Substitutions in a minibinder against a Robinsoniella methyltransferase

The target is methylphosphotriester-DNA--protein-cysteine S-methyltransferase from Robinsoniella.

Target sequence: MLEGLVQDTGLSSPGNSDIAATVEYLQMHYQEAVSIDALLEKVHFSKFHFIRLFKKQVGTTPYSYLTGYRISQSKRLLCTTHDSISDIANQVGFTGESNFIHQFKSIVGETPAAYRKNNWGF

Starting binder sequence: MSRRLERQLERILRSMQEMRAIMMALGVPVNLFIELDTMIRLYQIMVRRFRERIRRQGGHPTREQTRDIMRKARRMHRKFRRSFEEIMRAQ

Predicted complex (target, then binder):
């Protein structure tokens, strides 16, 4: 059945359903270690083709999407909990506090600590 | 919590959800929803925590509590609308 339904790609673009499934996967699993390469081994396209299609439809690369999603989720935790910066970094899937702080500042424009101070209580 | 305050808070949520629905209908790139969806989630958390606080104290917000939650709700609504407008201009 699955093999036959995969052949129904002519009724819907395989790229669209693969991209949507990948976005959903990243949103559901962002807290865990995610290998983009391992994820891409499960799709029908070459890595370069998939990344190009993903950028076209999503607006950014899979890795950049995941990073942006993690940073956005960390904003919620910064504003709603007293968890340490280190704990929040781990909770949203970063392996180290230093990389989290760097990516957060790069994307948000201020450190996580400053963001919390400026946005606590919303 | 008073029915009037509930309606005001719900109207703000509905306004944000309507702007999000416009983005969906226009096919806005998926990555641009990340920030706005976080703002909606934060708004829902704020309102839920407010309801729980009012329930614990006896179910009646003071005038100050009402003013405070509405100030915060309207500020979040303005930030959301500003972001939405920036996205729509770039389309």
């Amino acid at each position: 059945m699955l093999e036959g339904l995969v052949q129904d790609t002519g009724l819907s673009s395989p790229g669209n359903s693969d991209i949507a499934a990948t976005v959903e996967y990243l949103q559901m699993h962002y807290q865990e270690a995610v290998s983009i390469d391992a994820l891409l081994e499960k799709v029908h396209f070459s890595k370069f083709h998939f990344i190009r299609l993903f950028k076209k439809q999503v607006g950014t690369t899979p890795y950049s999407y995941l990073t942006g999603y993690r940073i956005s989720q960390s904003k919620r935790l910064l504003c709603t909990t007293h968890d340490s910066i280190s704990d929040i970094a781990n909770q949203v899937g970063f392996t180290g506090e230093s990389n989290f702080i760097h990516q957060f500042k790069s994307i948000v424009g201020e450190t996580p600590a400053a963001y919390r101070k400026n946005n606590w209580g919303f | 919590m008073s029915r009037r305050l509930e309606r005001q808070l719900e109207r703000i949520l509905r306004s944000m959800q309507e702007m999000r629905a416009i983005m969906m209908a226009l096919g806005v790139p998926v990555n641009l929803f990340i920030e706005l969806d976080t703002m909606i989630r934060l708004y829902q958390i704020m309102v839920r925590r407010f309801r729980e606080r009012i329930r614990r104290q006896g179910g009646h917000p003071t005038r100050e509590q009402t003013r405070d939650i509405m100030r915060k709700a309207r500020r979040m609504h303005r930030k959301f609308r500003r972001s939405f407008e920036e996205i729509m201009r770039a389309q």

All structures and outcomes described here come from computation, not from experiment.

1. Val30Leu enlarges a residue in binder helix 2 that rests against target Val58. In summary, the substitution is a large predicted setback. The mutant cannot be placed reliably on the target, and the contacts do not explain why so modest a change costs so much.

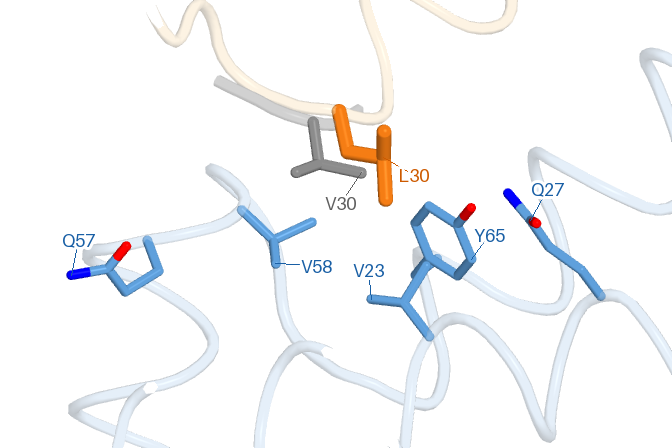
Val30Leu, with the old side chain in gray, the new one in orange and target residues, including Val23, Gln57 and Val58, in blue. Only one of the repeated predictions is pictured each time, with dashes for its possible hydrogen bonds; the discussion ignores those that don't recur across predictions.

2. Leu42Asp replaces a helix 2 leucine that lies against target Arg76 and Phe122. With the starting design as the baseline, it sharply lowers predicted affinity. No dependable binding mode emerges. A short, charged side chain is probably a poor partner for the phenyl ring and the aliphatic stem of the arginine.

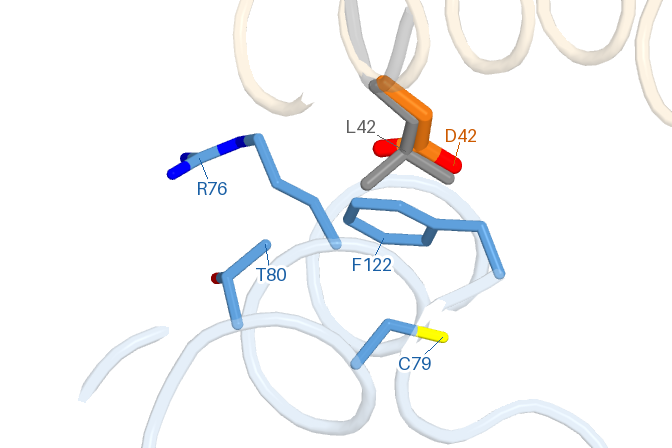
Leu42Asp overlaid on the earlier pose, with target Arg76, Cys79, Thr80 and Phe122.

3. Arg49Val changes a helix 2 arginine that contacts target Thr80 and hydrogen-bonds to its backbone. In terms of binding, the mutant is expected to be far inferior to the starting design. Its position on the target is uncertain, but a valine side chain cannot donate that hydrogen bond, which may account for the loss.

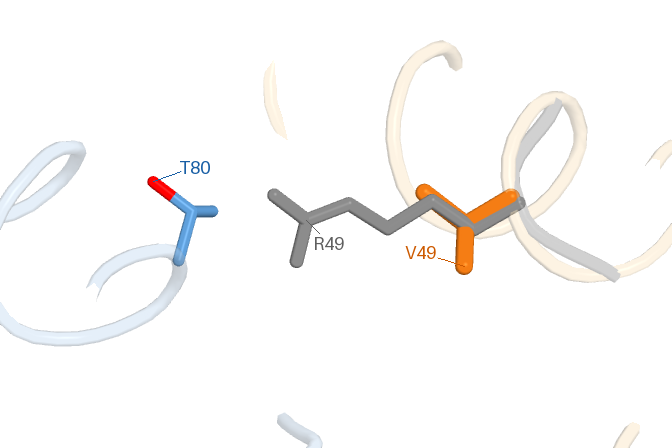
Arg49Val overlaid on the earlier pose, with target Thr80.

4. Leu42Tyr puts a phenol ring where the binder's leucine meets target Arg76 and Phe122. The predicted result is a major setback. The complex is poorly defined, possibly because a broad, rigid ring does not fit the space that leucine occupies.

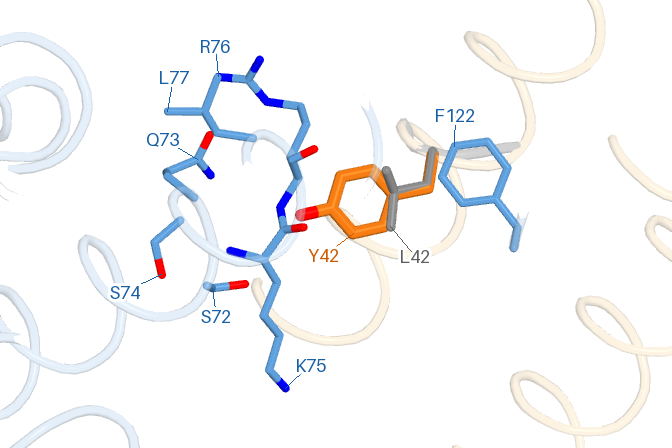
Leu42Tyr overlaid on the earlier pose, with target residues including Lys75, Arg76 and Phe122.

5. Leu42Ala trims the same side chain, which touches target Arg76 and Phe122, to a methyl group. Computed affinity falls far below that of the starting design. No reliable arrangement is found, and alanine is presumably too short to reach both target residues.

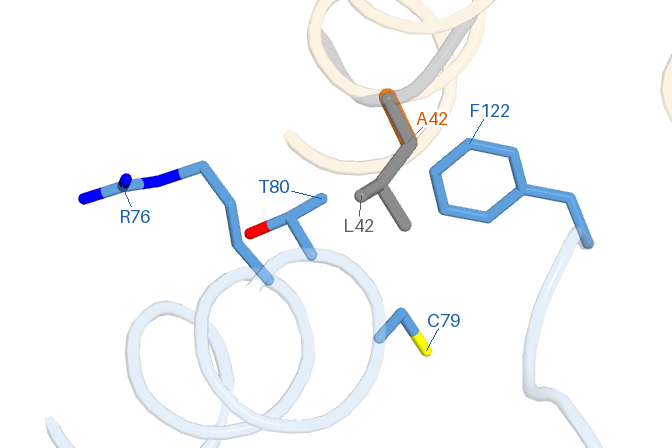
Leu42Ala overlaid on the earlier pose, with target Arg76, Cys79, Thr80 and Phe122.

6. Leu42Phe offers target Arg76 and Phe122 a nonpolar ring in place of leucine. The mutant is predicted to bind far less well than the starting design. Its placement is again uncertain. Together, the substitutions at this position suggest that leucine's size and branched shape matter in addition to its hydrophobicity.

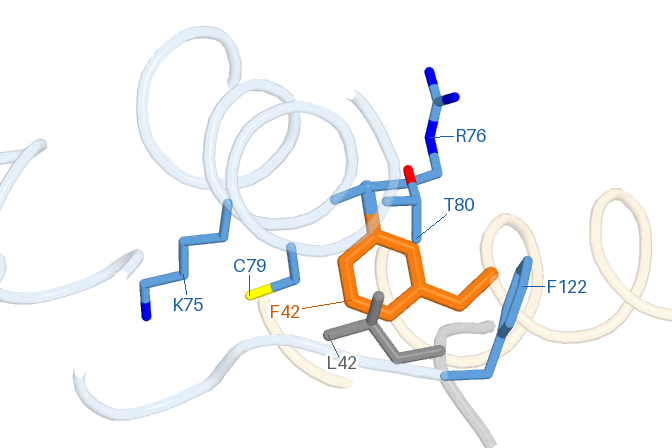
Leu42Phe with target residues including Arg76, Cys79 and Phe122.

7. Arg41Gln removes the charge from a helix 2 residue that only grazes target Arg76. Overall, it is a large predicted improvement, and the mutant becomes the best design so far. Binder Gln41 settles against target Arg76, while binder Ile34 gains a contact with target Gly68. A neutral amide probably relieves repulsion between the two arginines and lets the helix sit closer.

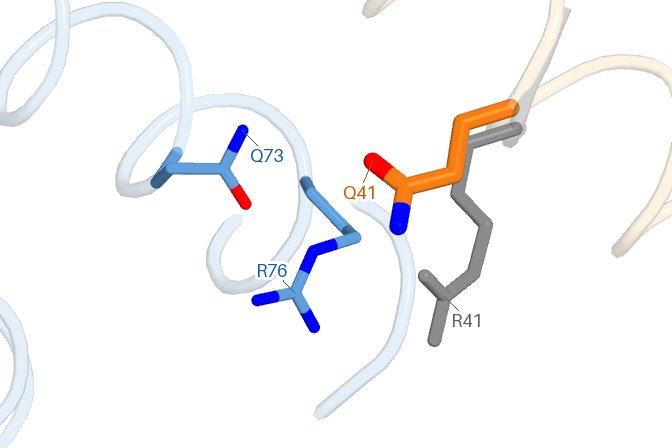
Arg41Gln with target Gln73 and Arg76.

8. Ile34Tyr replaces a helix 2 isoleucine nestled against target Tyr65, Gly68 and Tyr69. Relative to the best design so far, it greatly reduces modelled affinity. The tyrosine keeps those partners and also contacts target Ser72, with a backbone hydrogen bond, so the contacts alone do not explain the result. The ring may be too bulky for close approach over Gly68.

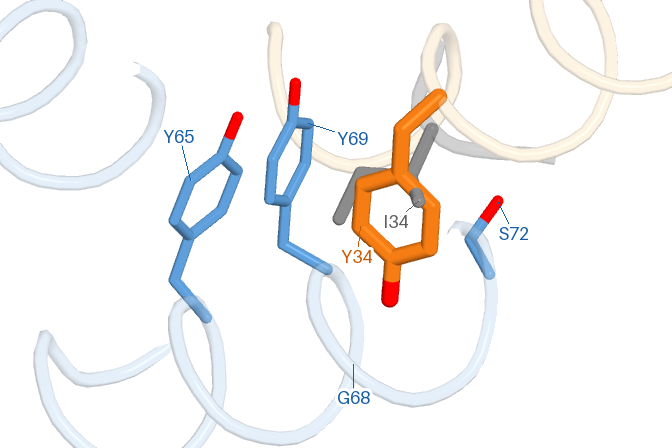
Ile34Tyr with target Tyr65, Gly68, Tyr69 and Ser72.

9. Val30Leu is made in the binder carrying Gln41, where the valine touches target Val23 and Val58 and shares a main-chain hydrogen bond with Val58. Predicted binding is superior to that of the best design so far, and Leu30 is carried forward. The contacts are unchanged, although leucine may cover the valines more fully. The contrast with mutant 1 suggests that the effect depends on the rest of the interface, here the residue at binder position 41.

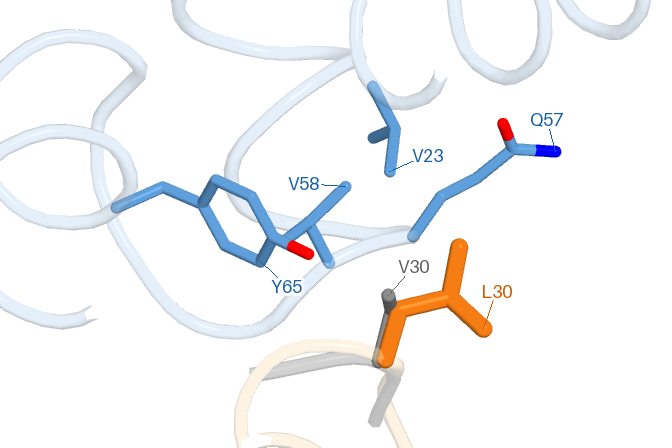
Val30Leu with target Val23, Gln57, Val58 and Tyr65.

10. Arg49Asn substitutes a short amide for the binder arginine that lies along target Thr80 and bonds to its backbone. The computed outcome is a severe setback, with no well-defined complex. Asparagine can donate hydrogen bonds, but like valine it is short and uncharged, so arginine's reach or charge probably matters.

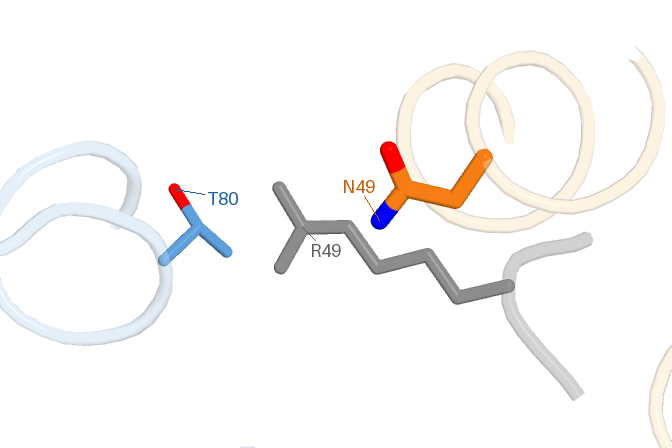
Arg49Asn with target Thr80.

11. Lys72Gln alters a lysine in binder helix 3 that leans on target Gly121. Against the best design so far, it lowers predicted affinity. The glutamine makes no persistent contact with the target, perhaps because it falls short of the C-terminal loop.

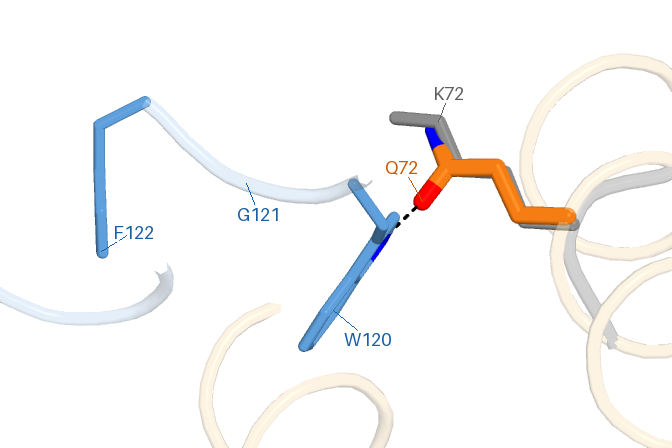
Lys72Gln with target Trp120, Gly121 and Phe122.

12. Leu30Lys introduces a charge where the binder's leucine touches target Val23 and Val58 and forms a main-chain hydrogen bond with Val58. The mutant is expected to bind about on par with the best design so far, and Leu30 stays. Lysine keeps the hydrogen bond and the Val23 contact but no longer packs against Val58. Its methylene chain may partly stand in for leucine while the amine faces solvent.

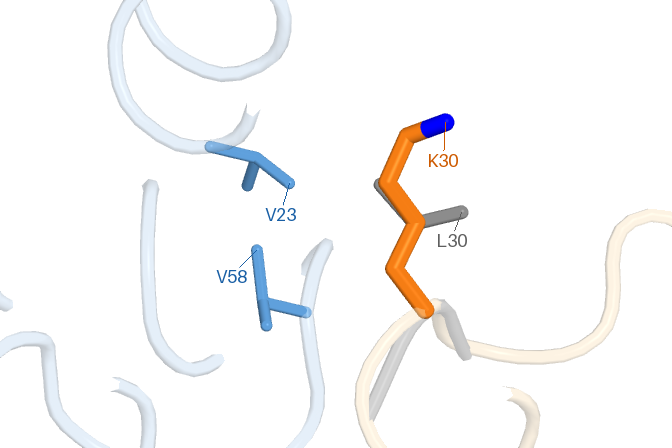
Leu30Lys with target Val23 and Val58.

13. Arg75Phe replaces an arginine in binder helix 3 that hydrogen-bonds to the backbone of target Phe122. This amounts to a predicted setback. The new ring finds no lasting partner, and binder Leu42 loses its contact with Phe122. The arginine may therefore help hold the target's last residue in position against helix 2.

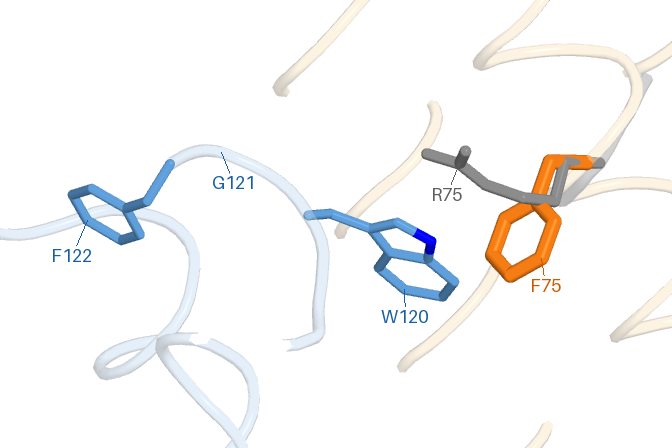
Arg75Phe with target Trp120, Gly121 and Phe122.

14. Ile45His places an imidazole where a helix 2 isoleucine sits against target Arg76 and Thr80. With the best design so far as the baseline, computed affinity drops steeply. Histidine keeps only the Thr80 contact. Binder Leu30 and Gln41 also stop packing against target Val58 and Arg76, respectively, and binder Arg49 loses its hydrogen bond to Thr80. These scattered losses suggest that the flat, polar ring shifts the whole helix.

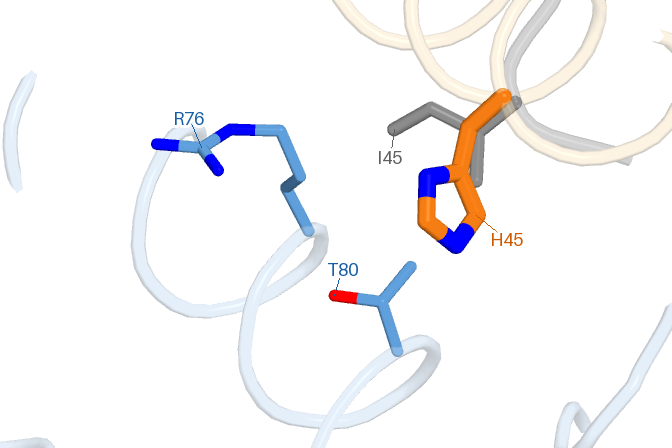
Ile45His with target Arg76 and Thr80.

15. Ile45Glu exchanges the same isoleucine, in contact with target Arg76 and Thr80, for an acidic residue. In modelled binding, the mutant is far inferior to the best design so far. Glutamate merely brushes Thr80 and forms no salt bridge with Arg76. As at binder position 42, nonpolar packing seems to suit this arginine better than an opposite charge does.

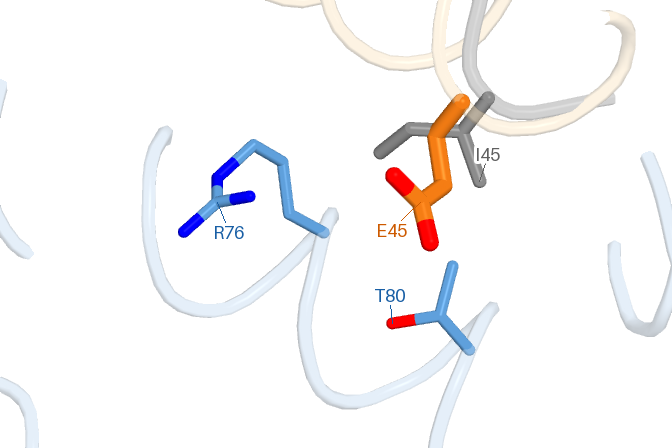
Ile45Glu with target Arg76 and Thr80.

16. Glu35Ser shortens a helix 2 residue that has only marginal contact with target Ser72 and Lys75 in the best design so far. The prediction is a roughly neutral change, and Glu35 is retained. The new serine just skims Ser72. Although the glutamate pairs with target Lys75 in the starting design, that salt bridge appears to contribute little here.

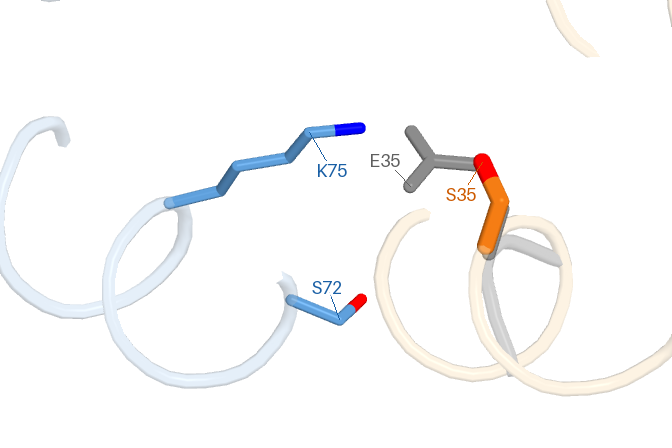
Glu35Ser with target Ser72 and Lys75.

17. Thr38Leu swaps a helix 2 threonine, hydrogen-bonded to target Ser72, for a larger nonpolar residue. Compared with the best design so far, it raises predicted affinity and is carried forward. Leucine lies against target Lys75 and Arg76. In addition, binder Gln41 gains a hydrogen bond to target Gln73, and binder Leu30 gains a main-chain one to target Gln57. Covering the stems of the basic residues, together with these new bonds, probably outweighs the lost bond to Ser72.

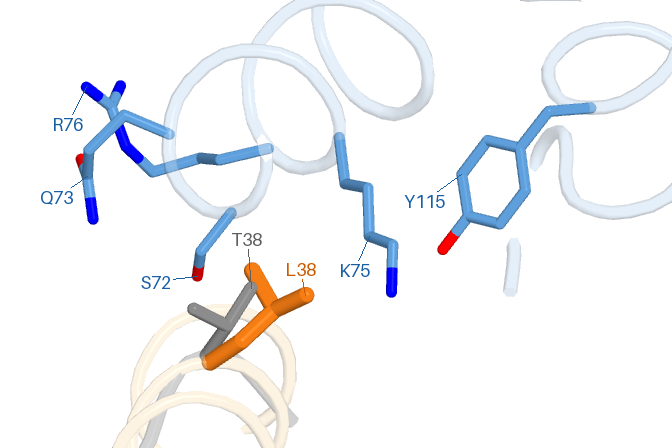
Thr38Leu with target residues including Ser72, Gln73, Lys75 and Arg76.

18. Asn31Gln lengthens a helix 2 residue that contacts target Val58, Gly59, Thr60 and Tyr65 and shares a main-chain hydrogen bond with Val58. Expected binding is about level with the best design so far, so Asn31 remains. Glutamine preserves these contacts and adds a hydrogen bond to the Gly59 backbone, a gain perhaps offset by the cost of ordering a longer side chain.

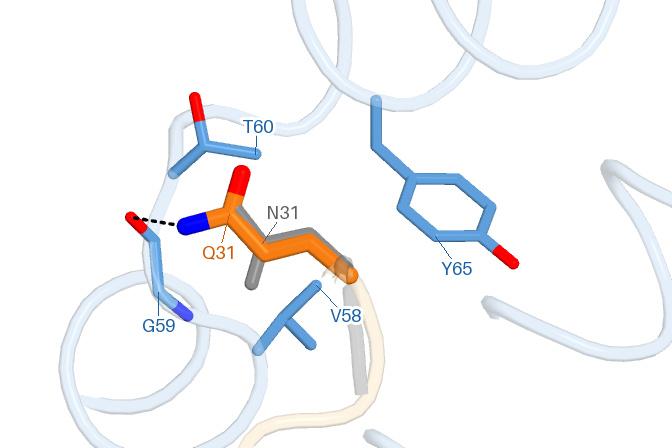
Asn31Gln with target Val58, Gly59, Thr60 and Tyr65.

The best design overall carries Val30Leu, Thr38Leu and Arg41Gln. Its interface is modelled with confidence, and it is predicted to bind far better than the starting design.

Final binder sequence: MSRRLERQLERILRSMQEMRAIMMALGVPLNLFIELDLMIQLYQIMVRRFRERIRRQGGHPTREQTRDIMRKARRMHRKFRRSFEEIMRAQ

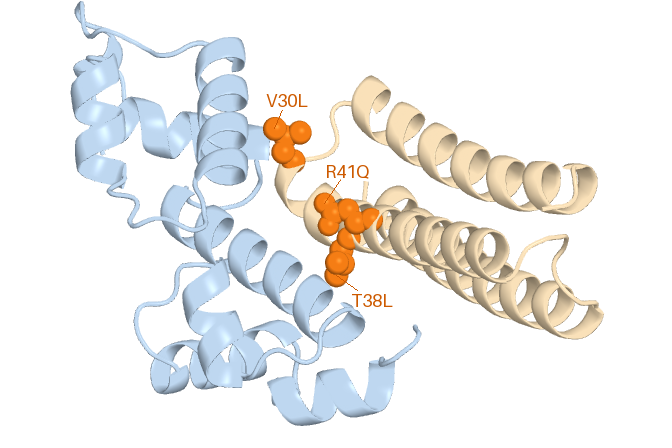
The final complex, with the target in pale blue, the binder in pale orange and the side chains that differ from the start as orange spheres.

The predictions favor a binder helix that presents a stripe of branched aliphatic side chains to this target. Binder Ile34 covers target Tyr65, Gly68 and Tyr69, while binder Leu38, Leu42 and Ile45 surround target Arg76 and extend to Lys75, Phe122 and Thr80, respectively. Beside the stripe, neutral glutamine is preferred to arginine at binder position 41. Long basic side chains are favored at the edges, where binder Arg49 and Arg75 bond to the backbone of target Thr80 and Phe122, and binder Lys72 can reach target Gly121.

Binder positions 30 and 31 hydrogen-bond to the target through their main chains and allow more variety. Leucine or lysine serves at 30 once Gln41 is present, and either amide serves at 31. Position 35 likewise accepts glutamate or serine. The predictions disfavor tyrosine at binder position 34, histidine or glutamate at 45, short neutral residues at 49, glutamine at 72 and phenylalanine at 75. They also disfavor small, acidic or aromatic replacements for Leu42, although these are tested only in the starting design.